The starting design is an 87-residue helical minibinder that rests its second and third helices on a mostly helical surface of its target, L antigen family member 3.

Target sequence: MATGGDSNLEAGKLEFSLDVPFPSSHEALIALRSLSPDQEPRRGGISKQLSVSGSTLSVRWSADEARILRVSVSSFLDHLSLVIETMEMFGPSLLCDAAQVC

Starting design: GRLERIAREAEETFYGAMRLIRMLLRLNPPGSVMARKLRKMGRILRRMFEKIMRFIEESEGTEEEEDEAIELLEKLKKMVRVLVLLQ

The binder's second helix lies over target Thr86, Met89 and Phe90. Its third helix runs from target Ser75 and His79 along to Phe90, and also meets target Ile30, Arg33, Ser34 and Leu35. All structures and binding outcomes here come from computed models of the complex, not from measurements. Each mutant is made from and compared with the incumbent, the best design so far.

Problem. Binder Arg2, in the first helix, has no steady target contact, while Val82, in the third, sits against target Val83, Thr86 and Met87. What do Arg2→Asn and Val82→Met do together?

Solution. Computed binding goes down sharply, and the mutant cannot be placed reliably on the target. Methionine may be too long for the space valine fills, although the two replacements cannot be judged separately.

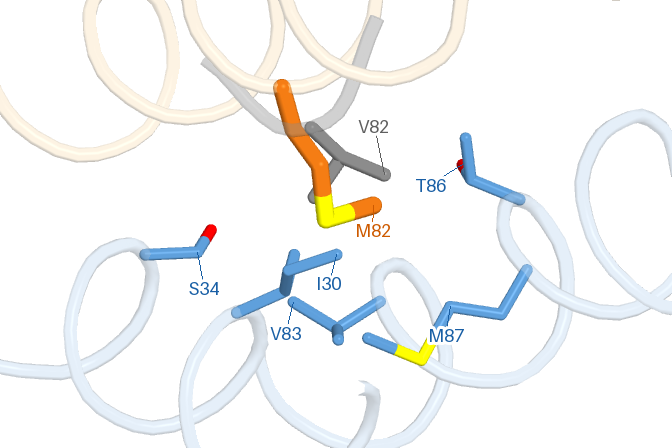
Val82→Met, with the old side chain gray, the new one orange, and target Ile30, Ser34, Val83, Thr86 and Met87 blue. The close-ups each come from a single predicted structure, whose polar contacts are dashed; a bond that most other predictions lack is treated as absent in the text.

Problem. Binder Met79, in the third helix, leans on target Leu82. How does Met79→Tyr fare?

Solution. The replacement is predicted to be damaging. No dependable arrangement of the complex emerges, but a rigid ring plausibly fits beside the leucine less well than flexible methionine.

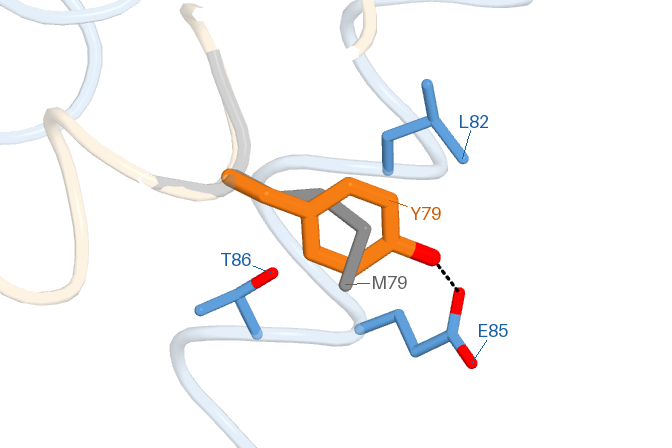
Met79→Tyr beside target Leu82, Glu85 and Thr86.

Problem. Binder Glu71, in the third helix, hydrogen-bonds to target Ser75 and His79 and lies near the like charge of target Asp78. What follows from Glu71→Gln?

Solution. Computed binding falls steeply, leaving the binder's position uncertain. Glutamine keeps the size but loses the charge, which suggests that the carboxylate's hydrogen bonds outweigh any repulsion from the aspartate.

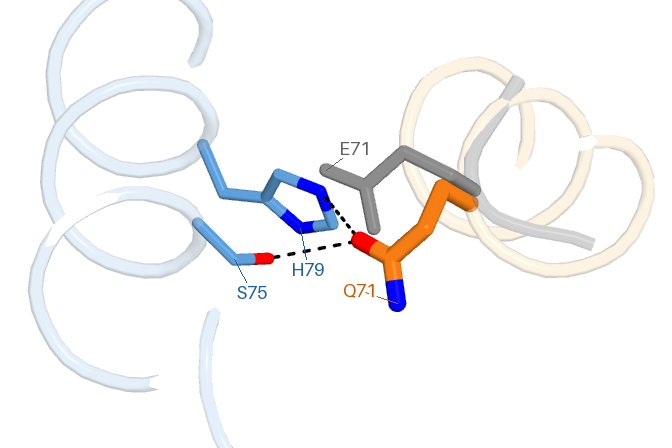
Glu71→Gln with target Ser75 and His79.

Problem. Binder Leu86, near the end of the third helix, touches target Phe90. What is the effect of Leu86→Asn?

Solution. It is predicted to be severely damaging, and no convincing complex forms in the model. A short polar amide is probably a poor partner for the aromatic ring.

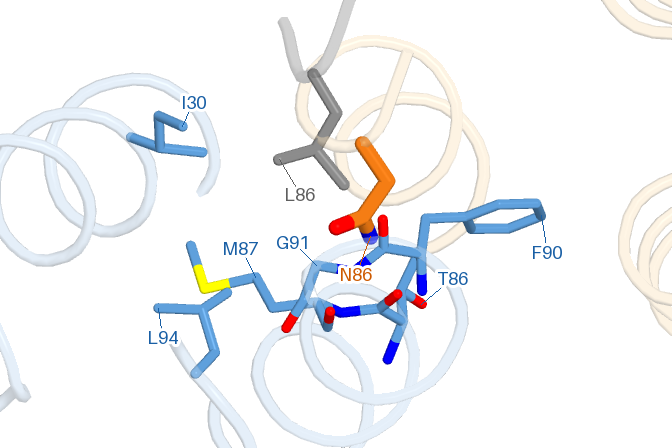
Leu86→Asn, overlaid on the incumbent's pose, with target Ile30, Thr86, Met87 and Phe90.

Problem. Binder Met34, in the second helix, contacts target Phe90, and binder Glu74, in the third, grazes target Asp38, Gln39 and His79. What happens with Met34→Ile and Glu74→Tyr?

Solution. Computed binding goes down. Binder Tyr74 settles against target Asp38 and Gln39, and binder Lys78 gains a salt bridge to that aspartate, but binder Ile34 has no steady contact. The loss at target Phe90 may outweigh the gains on the loop, though neither replacement is tested alone.

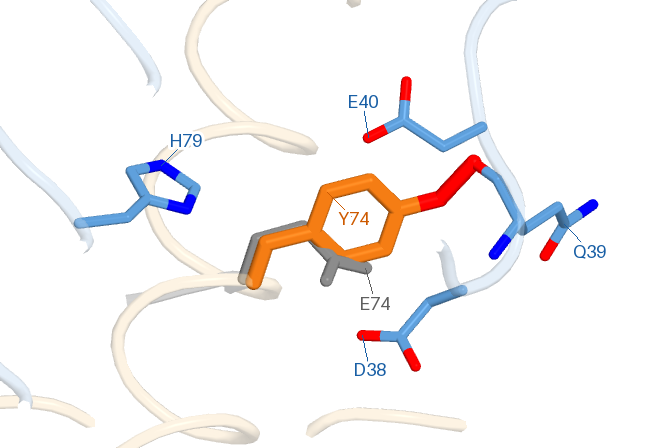
Glu74→Tyr near target Asp38, Gln39, Glu40 and His79.

Problem. Binder Lys37, in the second helix, lies across target Met89 and Phe90 and hydrogen-bonds to the methionine's backbone. Binder Glu71 bonds to target Ser75 and His79. How do Lys37→Ala and Glu71→Pro perform?

Solution. The pair is predicted to be highly damaging, with no trustworthy placement. Both replacements remove hydrogen-bonding groups, and proline may also distort the helix, so either could be responsible.

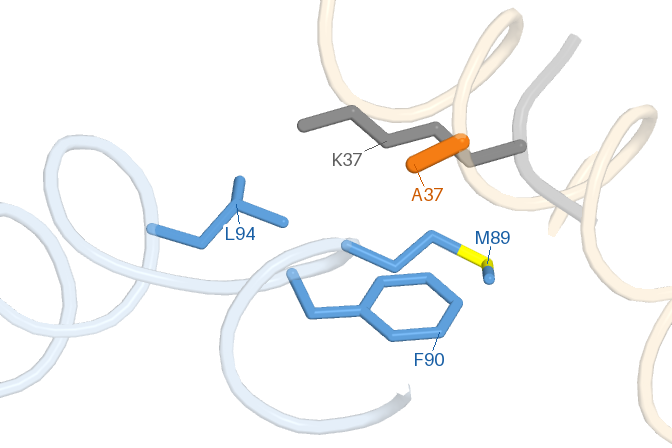
Lys37→Ala with target Met89, Phe90 and Leu94.

Problem. Binder Tyr15, in the first helix, makes no lasting contact with the target. What does Tyr15→Phe do?

Solution. It is predicted to be tolerated, with computed binding about level. Phenylalanine likewise stays clear of the target, so the hydroxyl seems to matter little. The incumbent keeps its tyrosine.

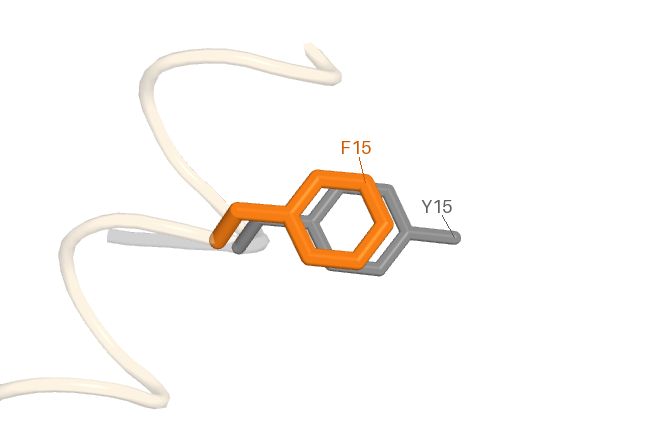
Tyr15→Phe, with no target residue near enough to draw.

Problem. Binder Glu71 bonds to target Ser75 and His79, and farther along the same helix, Leu85 rests on target Ile30 and Arg33. What comes of Glu71→Tyr with Leu85→Gln?

Solution. Computed binding drops a long way, and the model finds no reliable fit. Losing the carboxylate and a hydrophobic side chain could loosen both ends of this helix's contact, but their shares are unknown.

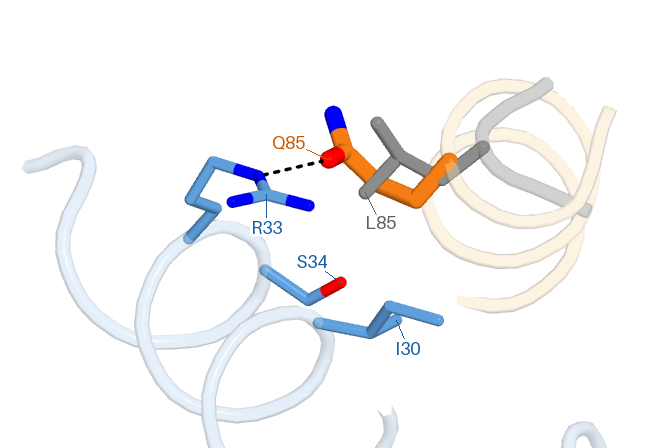
Leu85→Gln beside target Ile30, Arg33 and Ser34.

Problem. Binder Met41, in the second helix, nestles against target Thr86, Met89 and Phe90. How does Met41→Asp compare with the incumbent?

Solution. This replacement is predicted to be very damaging, and the complex is left poorly defined. Aspartate would put a short, charged group on a largely nonpolar patch, probably shedding water without finding a compensating partner.

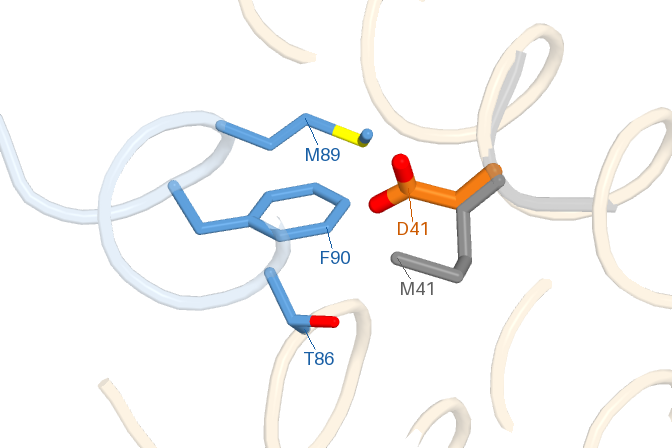
Met41→Asp, overlaid on the incumbent's pose, with target Thr86, Met89 and Phe90.

Problem. Binder Arg81, in the third helix, touches target Ser34 and hydrogen-bonds to its backbone. What does the charge reversal Arg81→Glu bring?

Solution. Computed binding goes down. Glutamate still touches the serine and forms a salt bridge with target Arg33, while binder Val82 and Leu86 pick up contacts and binder Glu71 is no longer close to target Asp78. These apparent gains do not explain the decline; the lost backbone hydrogen bond, which glutamate cannot donate, may matter more.

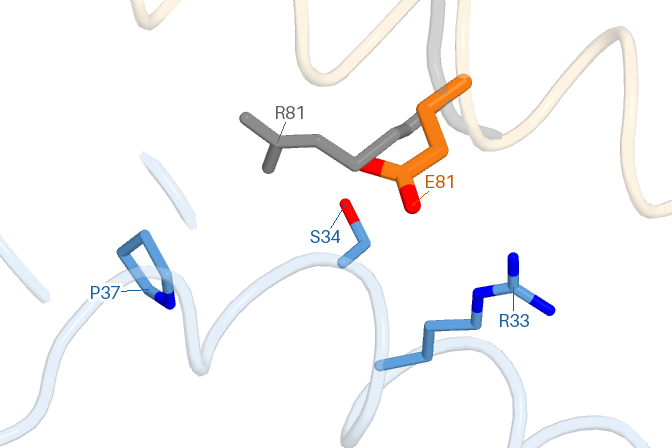
Arg81→Glu with target Arg33, Ser34 and Pro37.

Problem. Binder Ile44, in the second helix, only brushes target Met89. What is the result of Ile44→Tyr?

Solution. The change is predicted to be damaging. Tyrosine reaches target Leu82, a new contact that leaves the outcome unexplained.

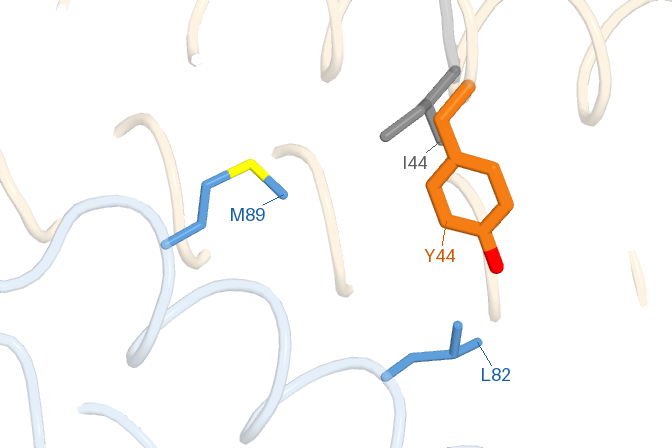
Ile44→Tyr near target Leu82 and Met89.

Problem. Binder Leu85 lies against target Ile30 and Arg33. Where does Leu85→Thr leave the design?

Solution. Computed binding goes far down, and the binder has no well-defined seat. Threonine is shorter, more polar and less suited to a helix, so it probably cannot cover this patch as leucine does.

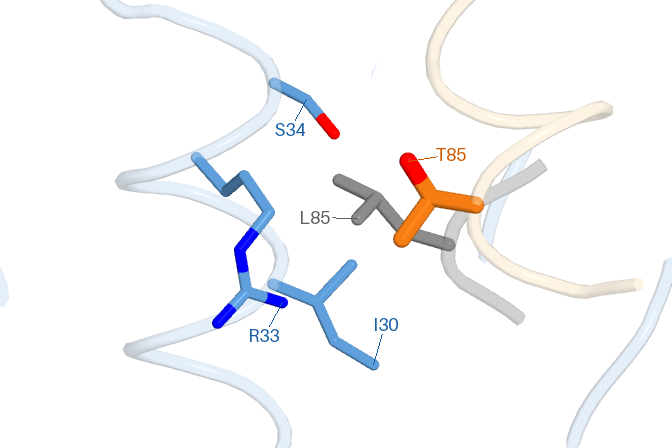
Leu85→Thr with target Ile30, Arg33 and Ser34.

Problem. Binder Val82 contacts target Val83, Thr86 and Met87. What happens with Val82→Ser?

Solution. The replacement is predicted to be strongly damaging, and no credible complex results. Serine lacks valine's branched shape and likely leaves the space underfilled. The starting design remains the incumbent.

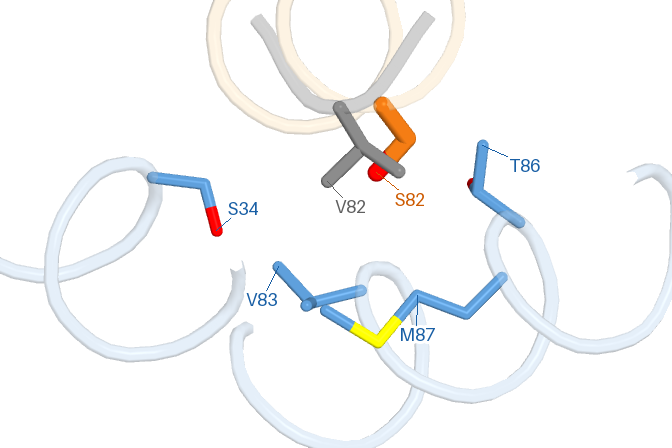
Val82→Ser, overlaid on the incumbent's pose, with target Ser34, Val83, Thr86 and Met87.

Problem. Binder Glu74 skims target Asp38, Gln39 and His79, and binder Val82 contacts target Val83, Thr86 and Met87. How do Glu74→Asn and Val82→Thr fare?

Solution. The pair is predicted to be strongly advantageous, and this mutant becomes the incumbent. Binder Thr82 hydrogen-bonds to target Ser34 and rests on target Thr86, while binder Asn74 only grazes target Glu40 and His79. Binder Lys78 gains contact with target Ser34, and binder Leu86 with target Thr86 and Met87. Unlike methionine or serine, threonine keeps valine's shape, which may hold its hydroxyl in place for the new bond. Removing the glutamate's charge beside an acidic loop could also help, so neither replacement takes sole credit.

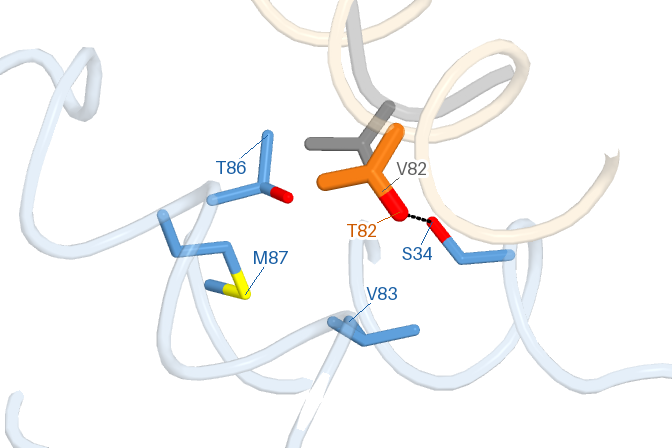
Val82→Thr among target Ser34, Val83, Thr86 and Met87.

Problem. In the incumbent's third helix, Lys77 lightly touches target Asp38, and binder Lys78 lies along target Ser34, Leu35 and His79. What do Lys77→Arg and Lys78→Met do?

Solution. Computed binding goes down heavily. Binder Arg77 forms a salt bridge with target Asp38, and binder Asp67 another with target Arg42. Binder Met78 meets target Leu35, His79 and Val83 but loses Ser34. These contacts do not account for so large a fall, and neither replacement can be singled out.

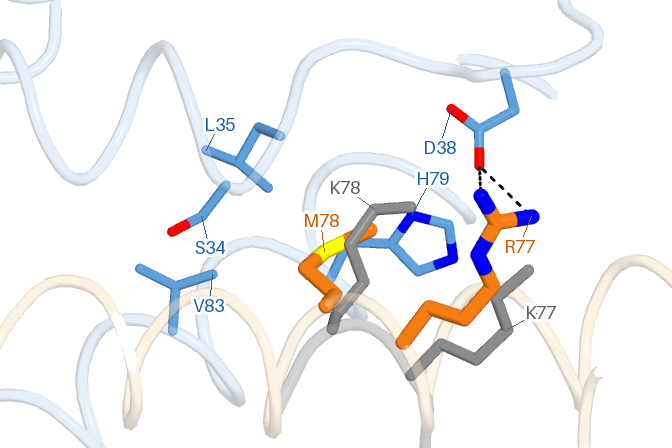
Lys77→Arg and Lys78→Met with target Ser34, Leu35, Asp38, His79 and Val83.

Problem. Binder Lys78 still lies along target Ser34, Leu35 and His79. What is the effect of Lys78→Val?

Solution. Computed binding goes up, and the replacement is kept. Valine sits against target Ser34, His79 and Leu82, and binder Arg81 gains contact with target Pro37. A compact, branched side chain may suit this space between target helices. Nonpolar character alone may not suffice, given the methionine mutant, although that one carries a second replacement.

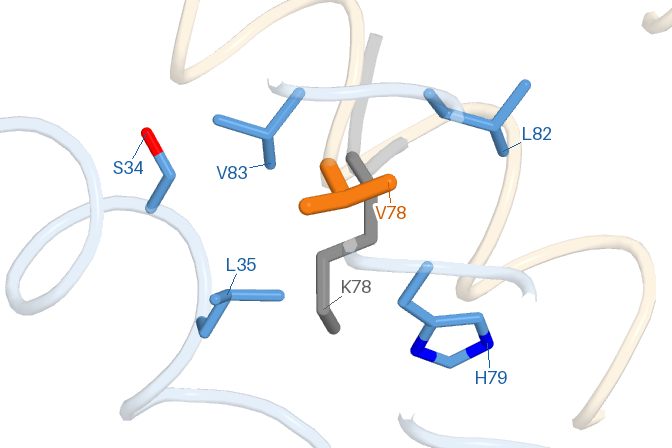
Lys78→Val with target Ser34, Leu35, His79, Leu82 and Val83.

The best design overall carries Glu74→Asn, Lys78→Val and Val82→Thr. Its interface is modelled with confidence, and its predicted binding is far better than that of the start.

Final design: GRLERIAREAEETFYGAMRLIRMLLRLNPPGSVMARKLRKMGRILRRMFEKIMRFIEESEGTEEEEDEAIELLNKLKVMVRTLVLLQ

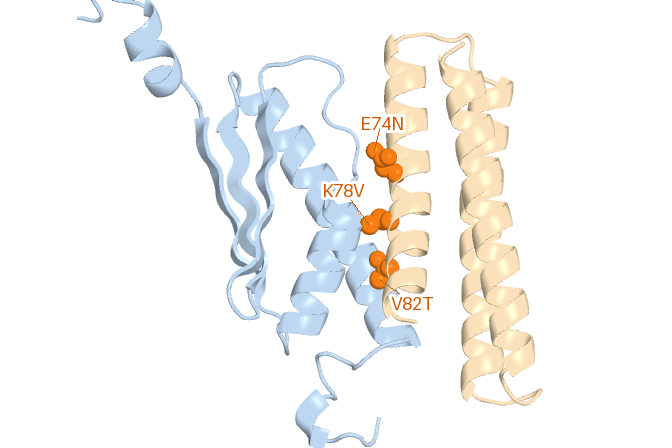
The whole final complex, with the target pale blue, the binder pale orange, and the side chains that differ from the start as orange spheres.

The predictions favor a binder that covers this target's nonpolar patches with sizeable hydrophobic side chains. Binder Met41 and Leu86 serve the area around target Phe90, where binder Met34, Leu38 and Leu83 also gather, and binder Leu85 covers target Ile30 and Arg33. Among polar contacts, they favor glutamate at binder position 71 for target Ser75 and His79, and arginine at binder position 81 for the backbone of target Ser34. Binder positions 78 and 82 do best with compact, branched residues: valine at the first and threonine at the second, the latter tested together with neutral asparagine at position 74 beside the acidic loop.

The predictions argue against short polar or charged side chains at binder positions 41, 85 and 86, serine at 82, tyrosine at 44 or 79, and loss of the carboxylate at 71. They also give no reason to trade an existing close fit or hydrogen bond for a new salt bridge.